Student: The target is a DUF721 domain-containing protein from Ilumatobacteraceae, possibly just one domain of it. Its site mixes greasy helical surface with charged and polar groups, so a binder must cover the one without stranding the other away from water. How does this 88-residue minibinder manage?

Target sequence: MTSQDRDPVSISESVNSVVNALFGPGGASVGGVFGQWEEVVGDQVAAHVRPIRLDGTHLVVEVDDPAWATQVEFLSSTIISRVSEVVGATIDRIEITVGRPT

Starting binder: GPEERRRLRRMIREIEGELKEMLEEILRFLPLYSEEEKHEFVRELFEIYNMIRRAESLEEAREARRRLREWHGRNREIVREKRAAAAQ

Modelled complex:
């Protein structure tokens, strides 16, 4: 029987430990939003919109184009619902910044 | 084919081990990071973690490894600076 190279429990435990060390009680929410972002918003949105910070229930995202800022505002309630559904985290505000991808 | 998939799984396991080792090395120093550094750390951590999880070719896995090693080097530099400042 071969060991599972991609066992989410072993590497994900190390990742979760670091996130908890950085953020304490909010770590599960941070890890979920950053780790499952594509599932939350879908491939097309994720290509242009990324989370950059989660402070409690205040999510800050960065978009690569002002048109996408408008789209995120339009989708805000959907994103909030998806974060709750997929991650189990509560978001009450989305702040949008326009940046340059690196 | 089956040989390429086996080589991919082996490489992914190696990269996951490298990530785990880096995290263990850095963990005790993370309280010294500024809030901005902590958010940058978690953002890059998940970018690399997701690259590892989603790699479907040796080329994608090699890119994840390259990104991990560059990120590891940057974090070693941050830790070195924090340790030097704490020793002052």
């Amino acid at each position: 029987m071969t060991s599972q190279d991609r066992d989410p429990v072993s590497i994900s435990e190390s990742v979760n430990s670091v996130v908890n060390a950085l953020f304490g009680p909010g770590g599960a929410s941070v890890g979920g939003v950053f780790g499952q972002w594509e599932e939350v918003v879908g491939d097309q949105v994720a290509a242009h919109v990324r989370p950059i910070r989660l402070d409690g229930t205040h999510l800050v995202v960065e978009v690569d184009d002002p048109a996408w800022a408008t789209q995120v505002e339009f989708l805000s309630s959907t994103i909030i619902s998806r974060v709750s559904e997929v991650v189990g985290a509560t978001i009450d505000r989305i702040e949008i910044t326009v940046g340059r991808p690196t | 084919g089956p040989e390429e998939r086996r080589r991919l799984r082996r490489m992914i396991r190696e990269i996951e081990g490298e990530l785990k080792e880096m995290l263990e090395e850095i963990l005790r120093f993370l309280p010294l990071y500024s809030e901005e550094e902590k958010h940058e750390f978690v953002r890059e951590l998940f970018e690399i973690y997701n690259m590892i999880r989603r790699a479907e070719s040796l080329e994608e896995a090699r890119e994840a490894r390259r990104r991990l090693r560059e990120w590891h080097g940057r974090n070693r530099e941050i830790v070195r600076e924090k340790r030097a400042a704490a020793a002052q």

Tutor: Its first two helices lie against the target's helices and reach a neighbouring strand. All the structures and binding effects here are computed from modelled interfaces, not measured. Each variant is built on the best design so far and compared with it.

Student: Should the binder edit F46E be considered a gain-of-binding variant?

Tutor: No, it loses a great deal of predicted binding. F46, on the second helix, nestles among target V15, V19, G31, F34 and G35. With glutamate, the model finds no reliable docking. Glycines leave room for a flat ring, and this nonpolar hollow probably cannot compensate for burying a charge.

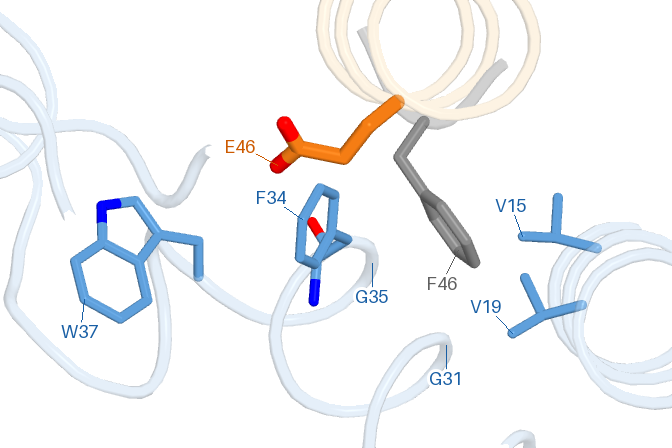
F46E beside target V15, V19, G31, F34 and G35, with the old side chain gray, the new one orange and target residues blue. Here and below, any dashes link polar atoms that lie close in one sampled model; a bond that most other predictions lack is treated as absent in the text.

Student: In the computational model, does R9N tighten or loosen the complex?

Tutor: Neither; the modelled complex is about as tight. At this first-helix position, neither arginine nor asparagine keeps a lasting hold on the target, so R9 stays.

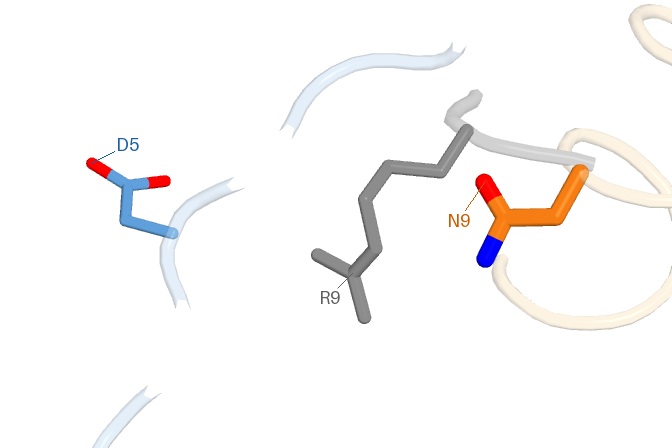
R9N, shown with target D5.

Student: Does L30V make this a weaker binder?

Tutor: Not weaker; stronger, by prediction, and it is carried forward. On the first helix, leucine touches target V18 and L22, while valine meets A21 and L22. Binder K20 also gains target I11, and binder K38 gains target F23. The shorter side chain may let the helices settle more snugly.

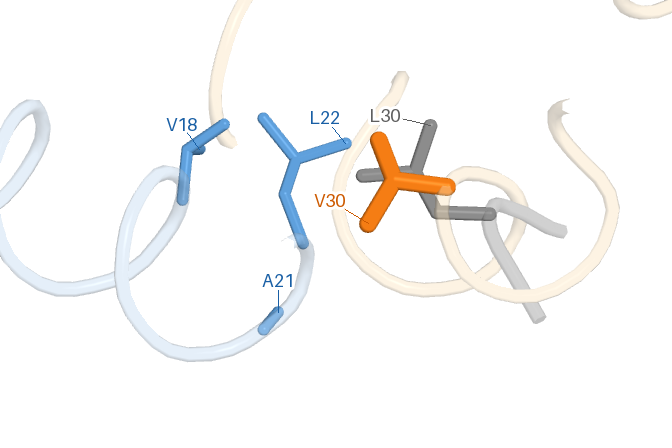
L30V with target V18, A21 and L22.

Student: What does E24D do to binding?

Tutor: Nothing notable; predicted binding holds steady. Binder E24 only grazes target S14, and the shorter aspartate has no consistent partner. Little is at stake, and E24 remains.

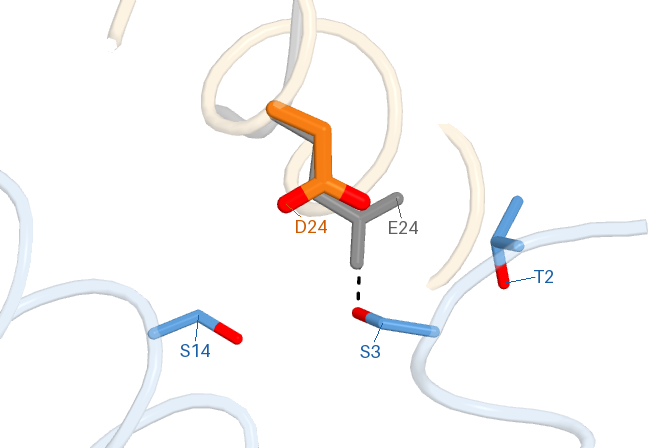
E24D with target T2, S3 and S14.

Student: If H39R were made, would binding suffer?

Tutor: Yes, predicted binding would suffer badly. H39, on the second helix, rests against target F23, I52 and R53 and hydrogen-bonds to the backbone of target L54. Arginine leaves no dependable arrangement to inspect. Plausibly, a long positive side chain is a poor substitute for a ring beside the target's own arginine.

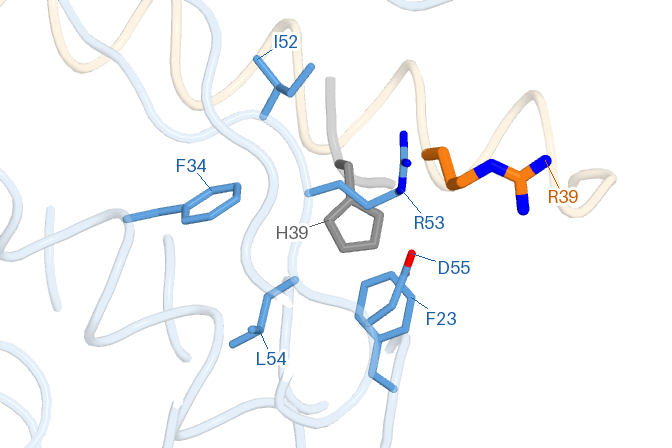
H39R with target F23, I52, R53 and L54.

Student: How does F46H stack up against the best design so far?

Tutor: Behind it in predicted binding. Histidine retains target F34 and G35 but loses V15, V19 and G31, and binder V42 parts from target V30. A ring alone seems insufficient: this one is smaller and more polar than phenylalanine.

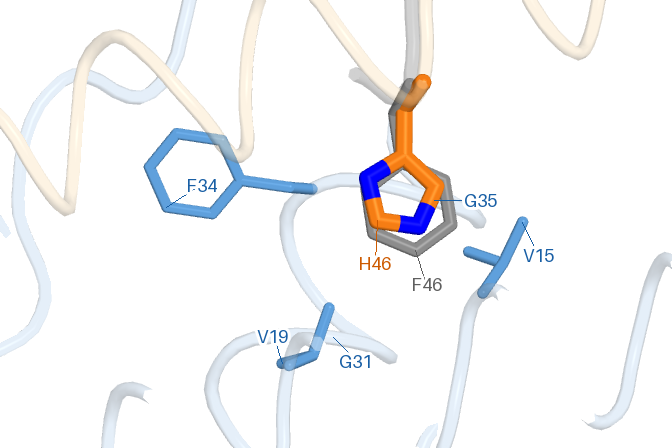
F46H with target V15, V19, G31, F34 and G35.

Student: Does H39E count as a gain-of-binding variant?

Tutor: No, the model has it losing binding. Glutamate touches only target R53, without a salt bridge, and gives up F23, I52 and the L54 backbone bond. Binder R54 adds packing against target E38, but binder K20 and K38 shed contacts. With both charges faring poorly, position 39 appears to favor a ring.

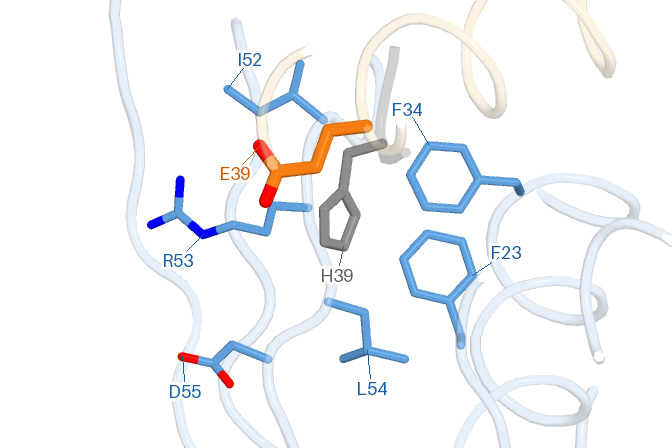
H39E with target F23, I52, R53 and L54.

Student: Does K20L tighten or loosen the modelled complex?

Tutor: It loosens it. K20, on the first helix, lies against target V9 and I11 and hydrogen-bonds to the V9 backbone. Leucine keeps only I11. Lysine offers both a greasy stem and a polar tip, and this edge of the site seems to use both.

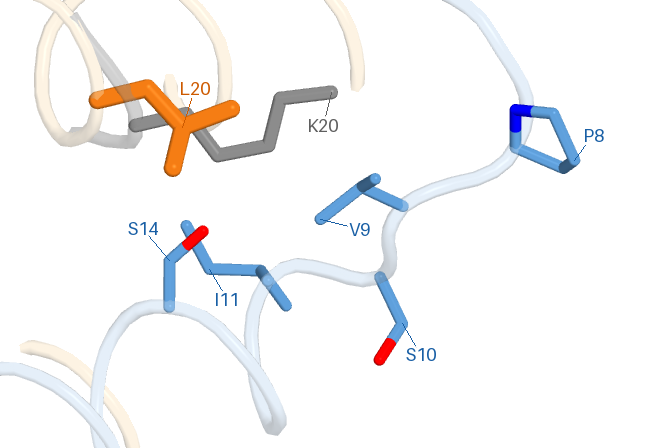
K20L with target V9, S10 and I11.

Student: Might L19V make for a weaker binder?

Tutor: Yes, a weaker one, as predicted. Binder L19 leans on target I11, whereas valine, a carbon shorter, apparently cannot reach it. The same trimming that helps at position 30 costs a contact here.

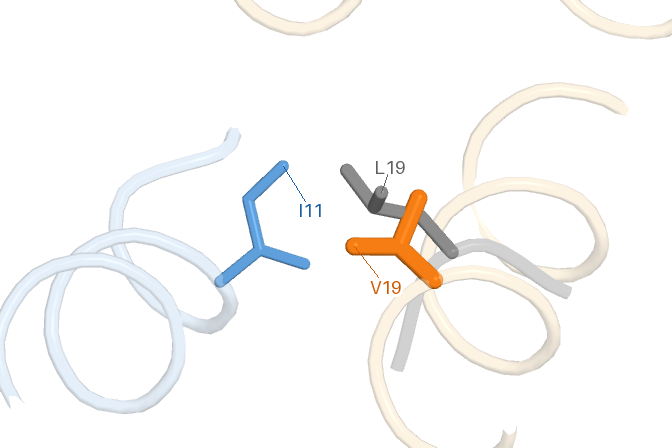
L19V with target I11.

Student: What effect does F46Q have on binding?

Tutor: It sharply weakens predicted binding. The model cannot place the binder with confidence, so nothing identifiable replaces the ring's contacts with the target's valines, glycines and F34. Glutamine is neutral, which suggests that this hollow dislikes polarity even without charge.

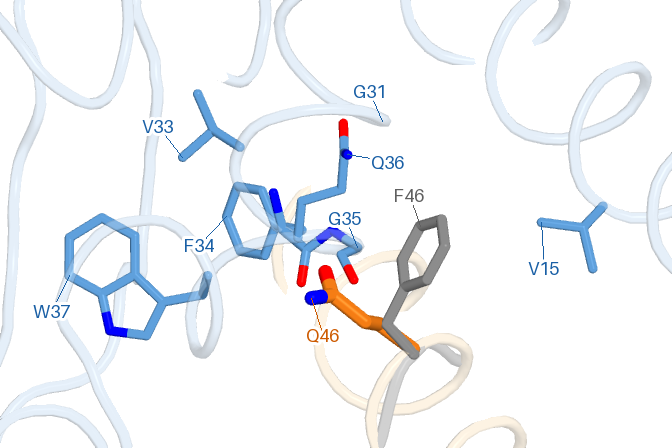
F46Q laid onto the earlier design's pose, with target V15, G31, F34 and G35.

Student: Would binding suffer with H39W?

Tutor: No, it is expected to improve, and this becomes the best design so far. Tryptophan keeps target F23 and R53 and adds packing on target V30, F34 and L54, while losing I52 and the backbone hydrogen bond. Its broad double ring spans helix, loop and strand, and that coverage probably outweighs the lost bond.

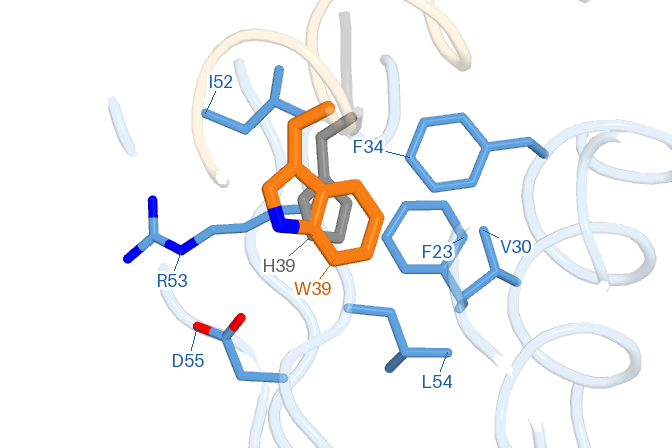
H39W with target F23, V30, F34, R53 and L54.

Student: Where does L23Y stand against that design?

Tutor: Far behind, in the predictions. L23, on the first helix, covers target S14, V15 and V18. Tyrosine hydrogen-bonds to S14 and its backbone but leaves V15. Binder K38 loses target F23, though binder R54 gains packing on target E38. The bulky ring may disturb a close fit that new hydrogen bonds cannot restore.

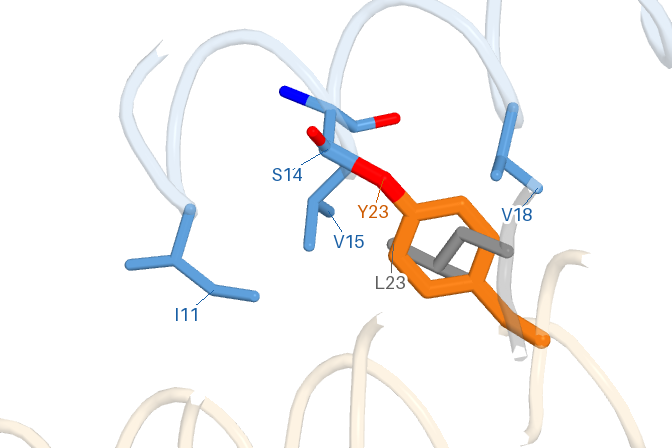
L23Y with target S14, V15 and V18.

Student: Should L45F be considered a gain for binding?

Tutor: No, it is a predicted loss. On the second helix, leucine touches target V15; phenylalanine also reaches S14 and V18. Binder L27 picks up target S17, but binder L23, K38 and F46 lose target V15, F23 and V19, respectively. The ring seems to gain at its neighbours' expense.

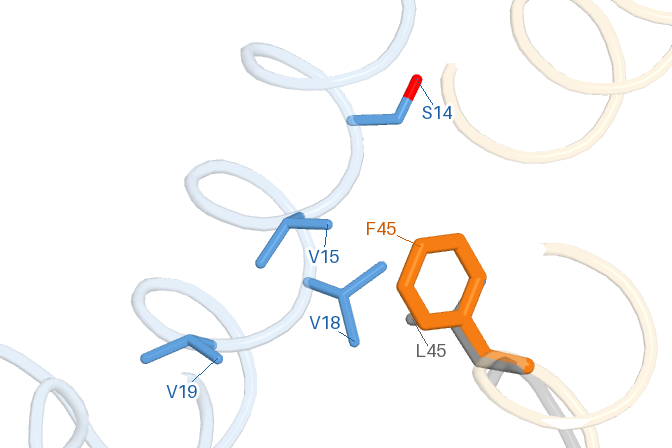
L45F with target S14, V15 and V18.

Student: In the model, do E35R and R54K together tighten or loosen the complex?

Tutor: They tighten it, and both are kept. On the second helix, E35 has no regular partner, whereas arginine forms a salt bridge with target D55, despite lying near the positive target R53. Binder K54 preserves its predecessor's bridge to target E38, and binder L27 gains target S17. The new bridge is a plausible cause, but neither edit is tested alone.

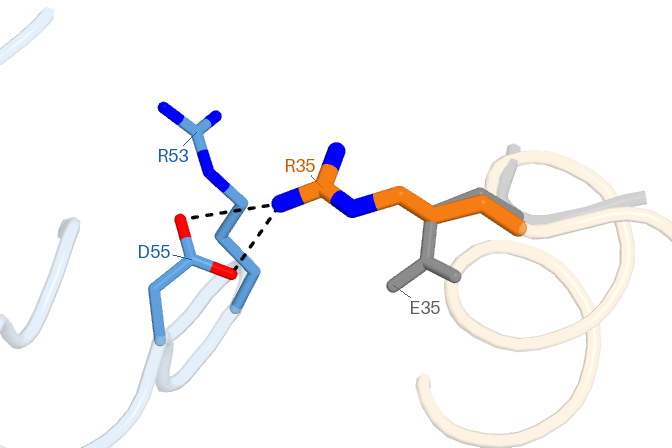
E35R with target R53 and D55.

Student: I wonder whether F46D with K54H gives a weaker binder.

Tutor: Yes, far weaker by prediction, with no trustworthy docking. The pair removes both the phenylalanine from the target's hollow and the lysine that pairs with target E38. Aspartate fits the pattern of polar residues doing poorly at 46, though the histidine's share cannot be separated.

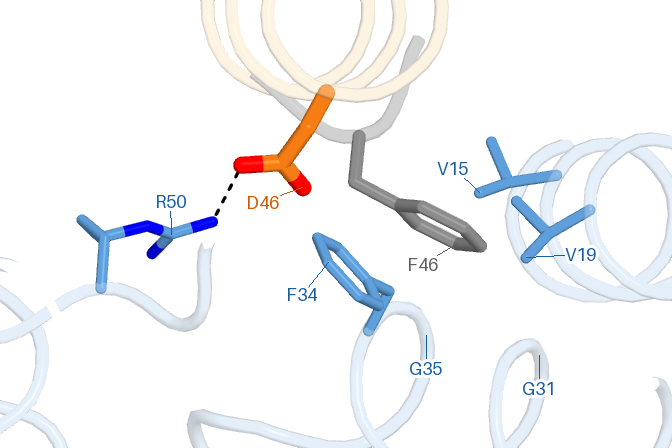
F46D with target V15, V19, G31, F34 and G35.

Student: What does L23Y combined with L27I do?

Tutor: It greatly weakens computed binding. Tyrosine again leaves target V15, touching S14, S17 and V18, while isoleucine, a turn along the helix, trades target S17 for A21 and keeps V18. Binder L45 gains target V18, but binder V30 loses target A21, and binder K38 loses target F23 and its bond to the L22 backbone. Tyrosine is the likelier culprit, given its showing alone.

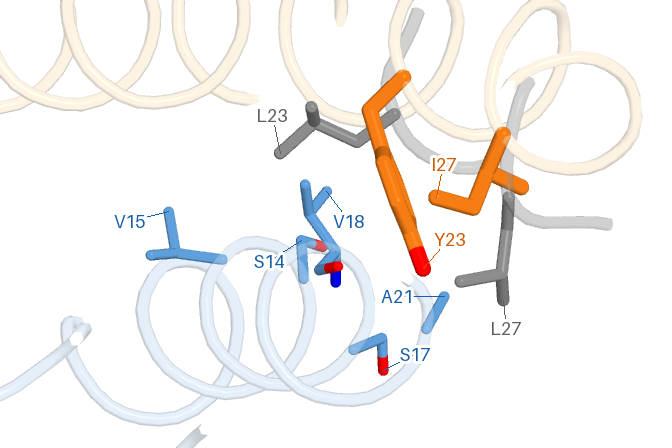
L23Y and L27I with target S14, V15, S17, V18 and A21.

Student: If E16Q and L27V were made, would binding suffer?

Tutor: No, it is predicted to hold about steady, and neither is adopted. Both side chains at binder position 16 merely brush target I11. Valine at 27 keeps target V18 but loses S17. Binder K20 and V30 gain target V9 and V18, respectively, while binder Y49 loses a hydrogen bond to target S12. These shifts may roughly cancel.

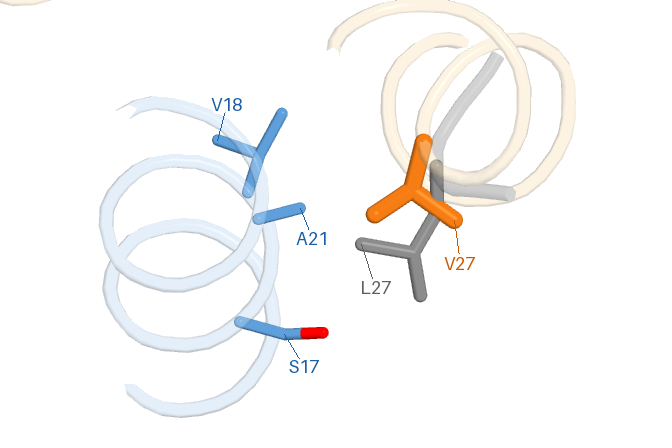
L27V with target S17, V18 and A21.

Student: How does Y49K compare with the best design so far?

Tutor: It comes out ahead in predicted binding and is kept. Y49, on the second helix, touches target I11 and hydrogen-bonds to target S12. Lysine gives up both and lies against target V15, presumably through its hydrocarbon stem. Those contacts do not readily explain the gain.

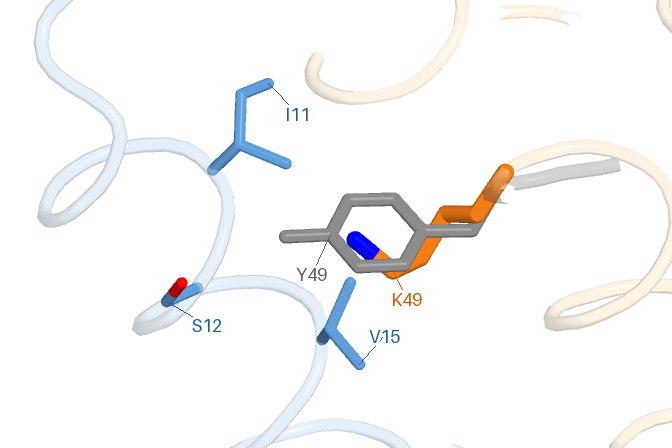
Y49K with target I11, S12 and V15.

Student: Which design is best overall?

Tutor: That one, carrying L30V, E35R, H39W, Y49K and R54K. Its interface is confidently modelled, and its predicted binding is far better than the starting design's.

Final binder: GPEERRRLRRMIREIEGELKEMLEEILRFVPLYSREEKWEFVRELFEIKNMIRKAESLEEAREARRRLREWHGRNREIVREKRAAAAQ

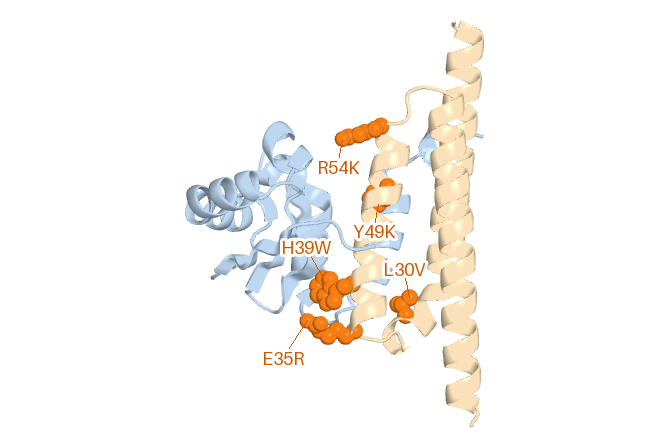
The final complex, with the target pale blue, the binder pale orange and side chains that differ from the start as orange spheres.

Student: So what does this target want from a binder?

Tutor: The predictions favor two aromatic anchors: binder F46 in the hollow around target V15, G31 and F34, and binder W39 between target F23 and the strand. Along the target helix bearing I11, V15, V18 and L22, they favor carefully sized aliphatic groups, with leucine at binder positions 19, 23 and 45 and valine at 30. Binder F41 and V42 complete that nonpolar face, though they go untested.

At the rim, the preferred design has lysines at 20 and 49, and positive side chains facing the target's acids: binder R35 against target D55, and binder R53 and K54 against target E38. Binder positions 9 and 24 appear tolerant. The predictions argue against polar residues at 46, either charge at 39, bulky rings at 23 or 45, shortening 19, and removing the polar tip at 20.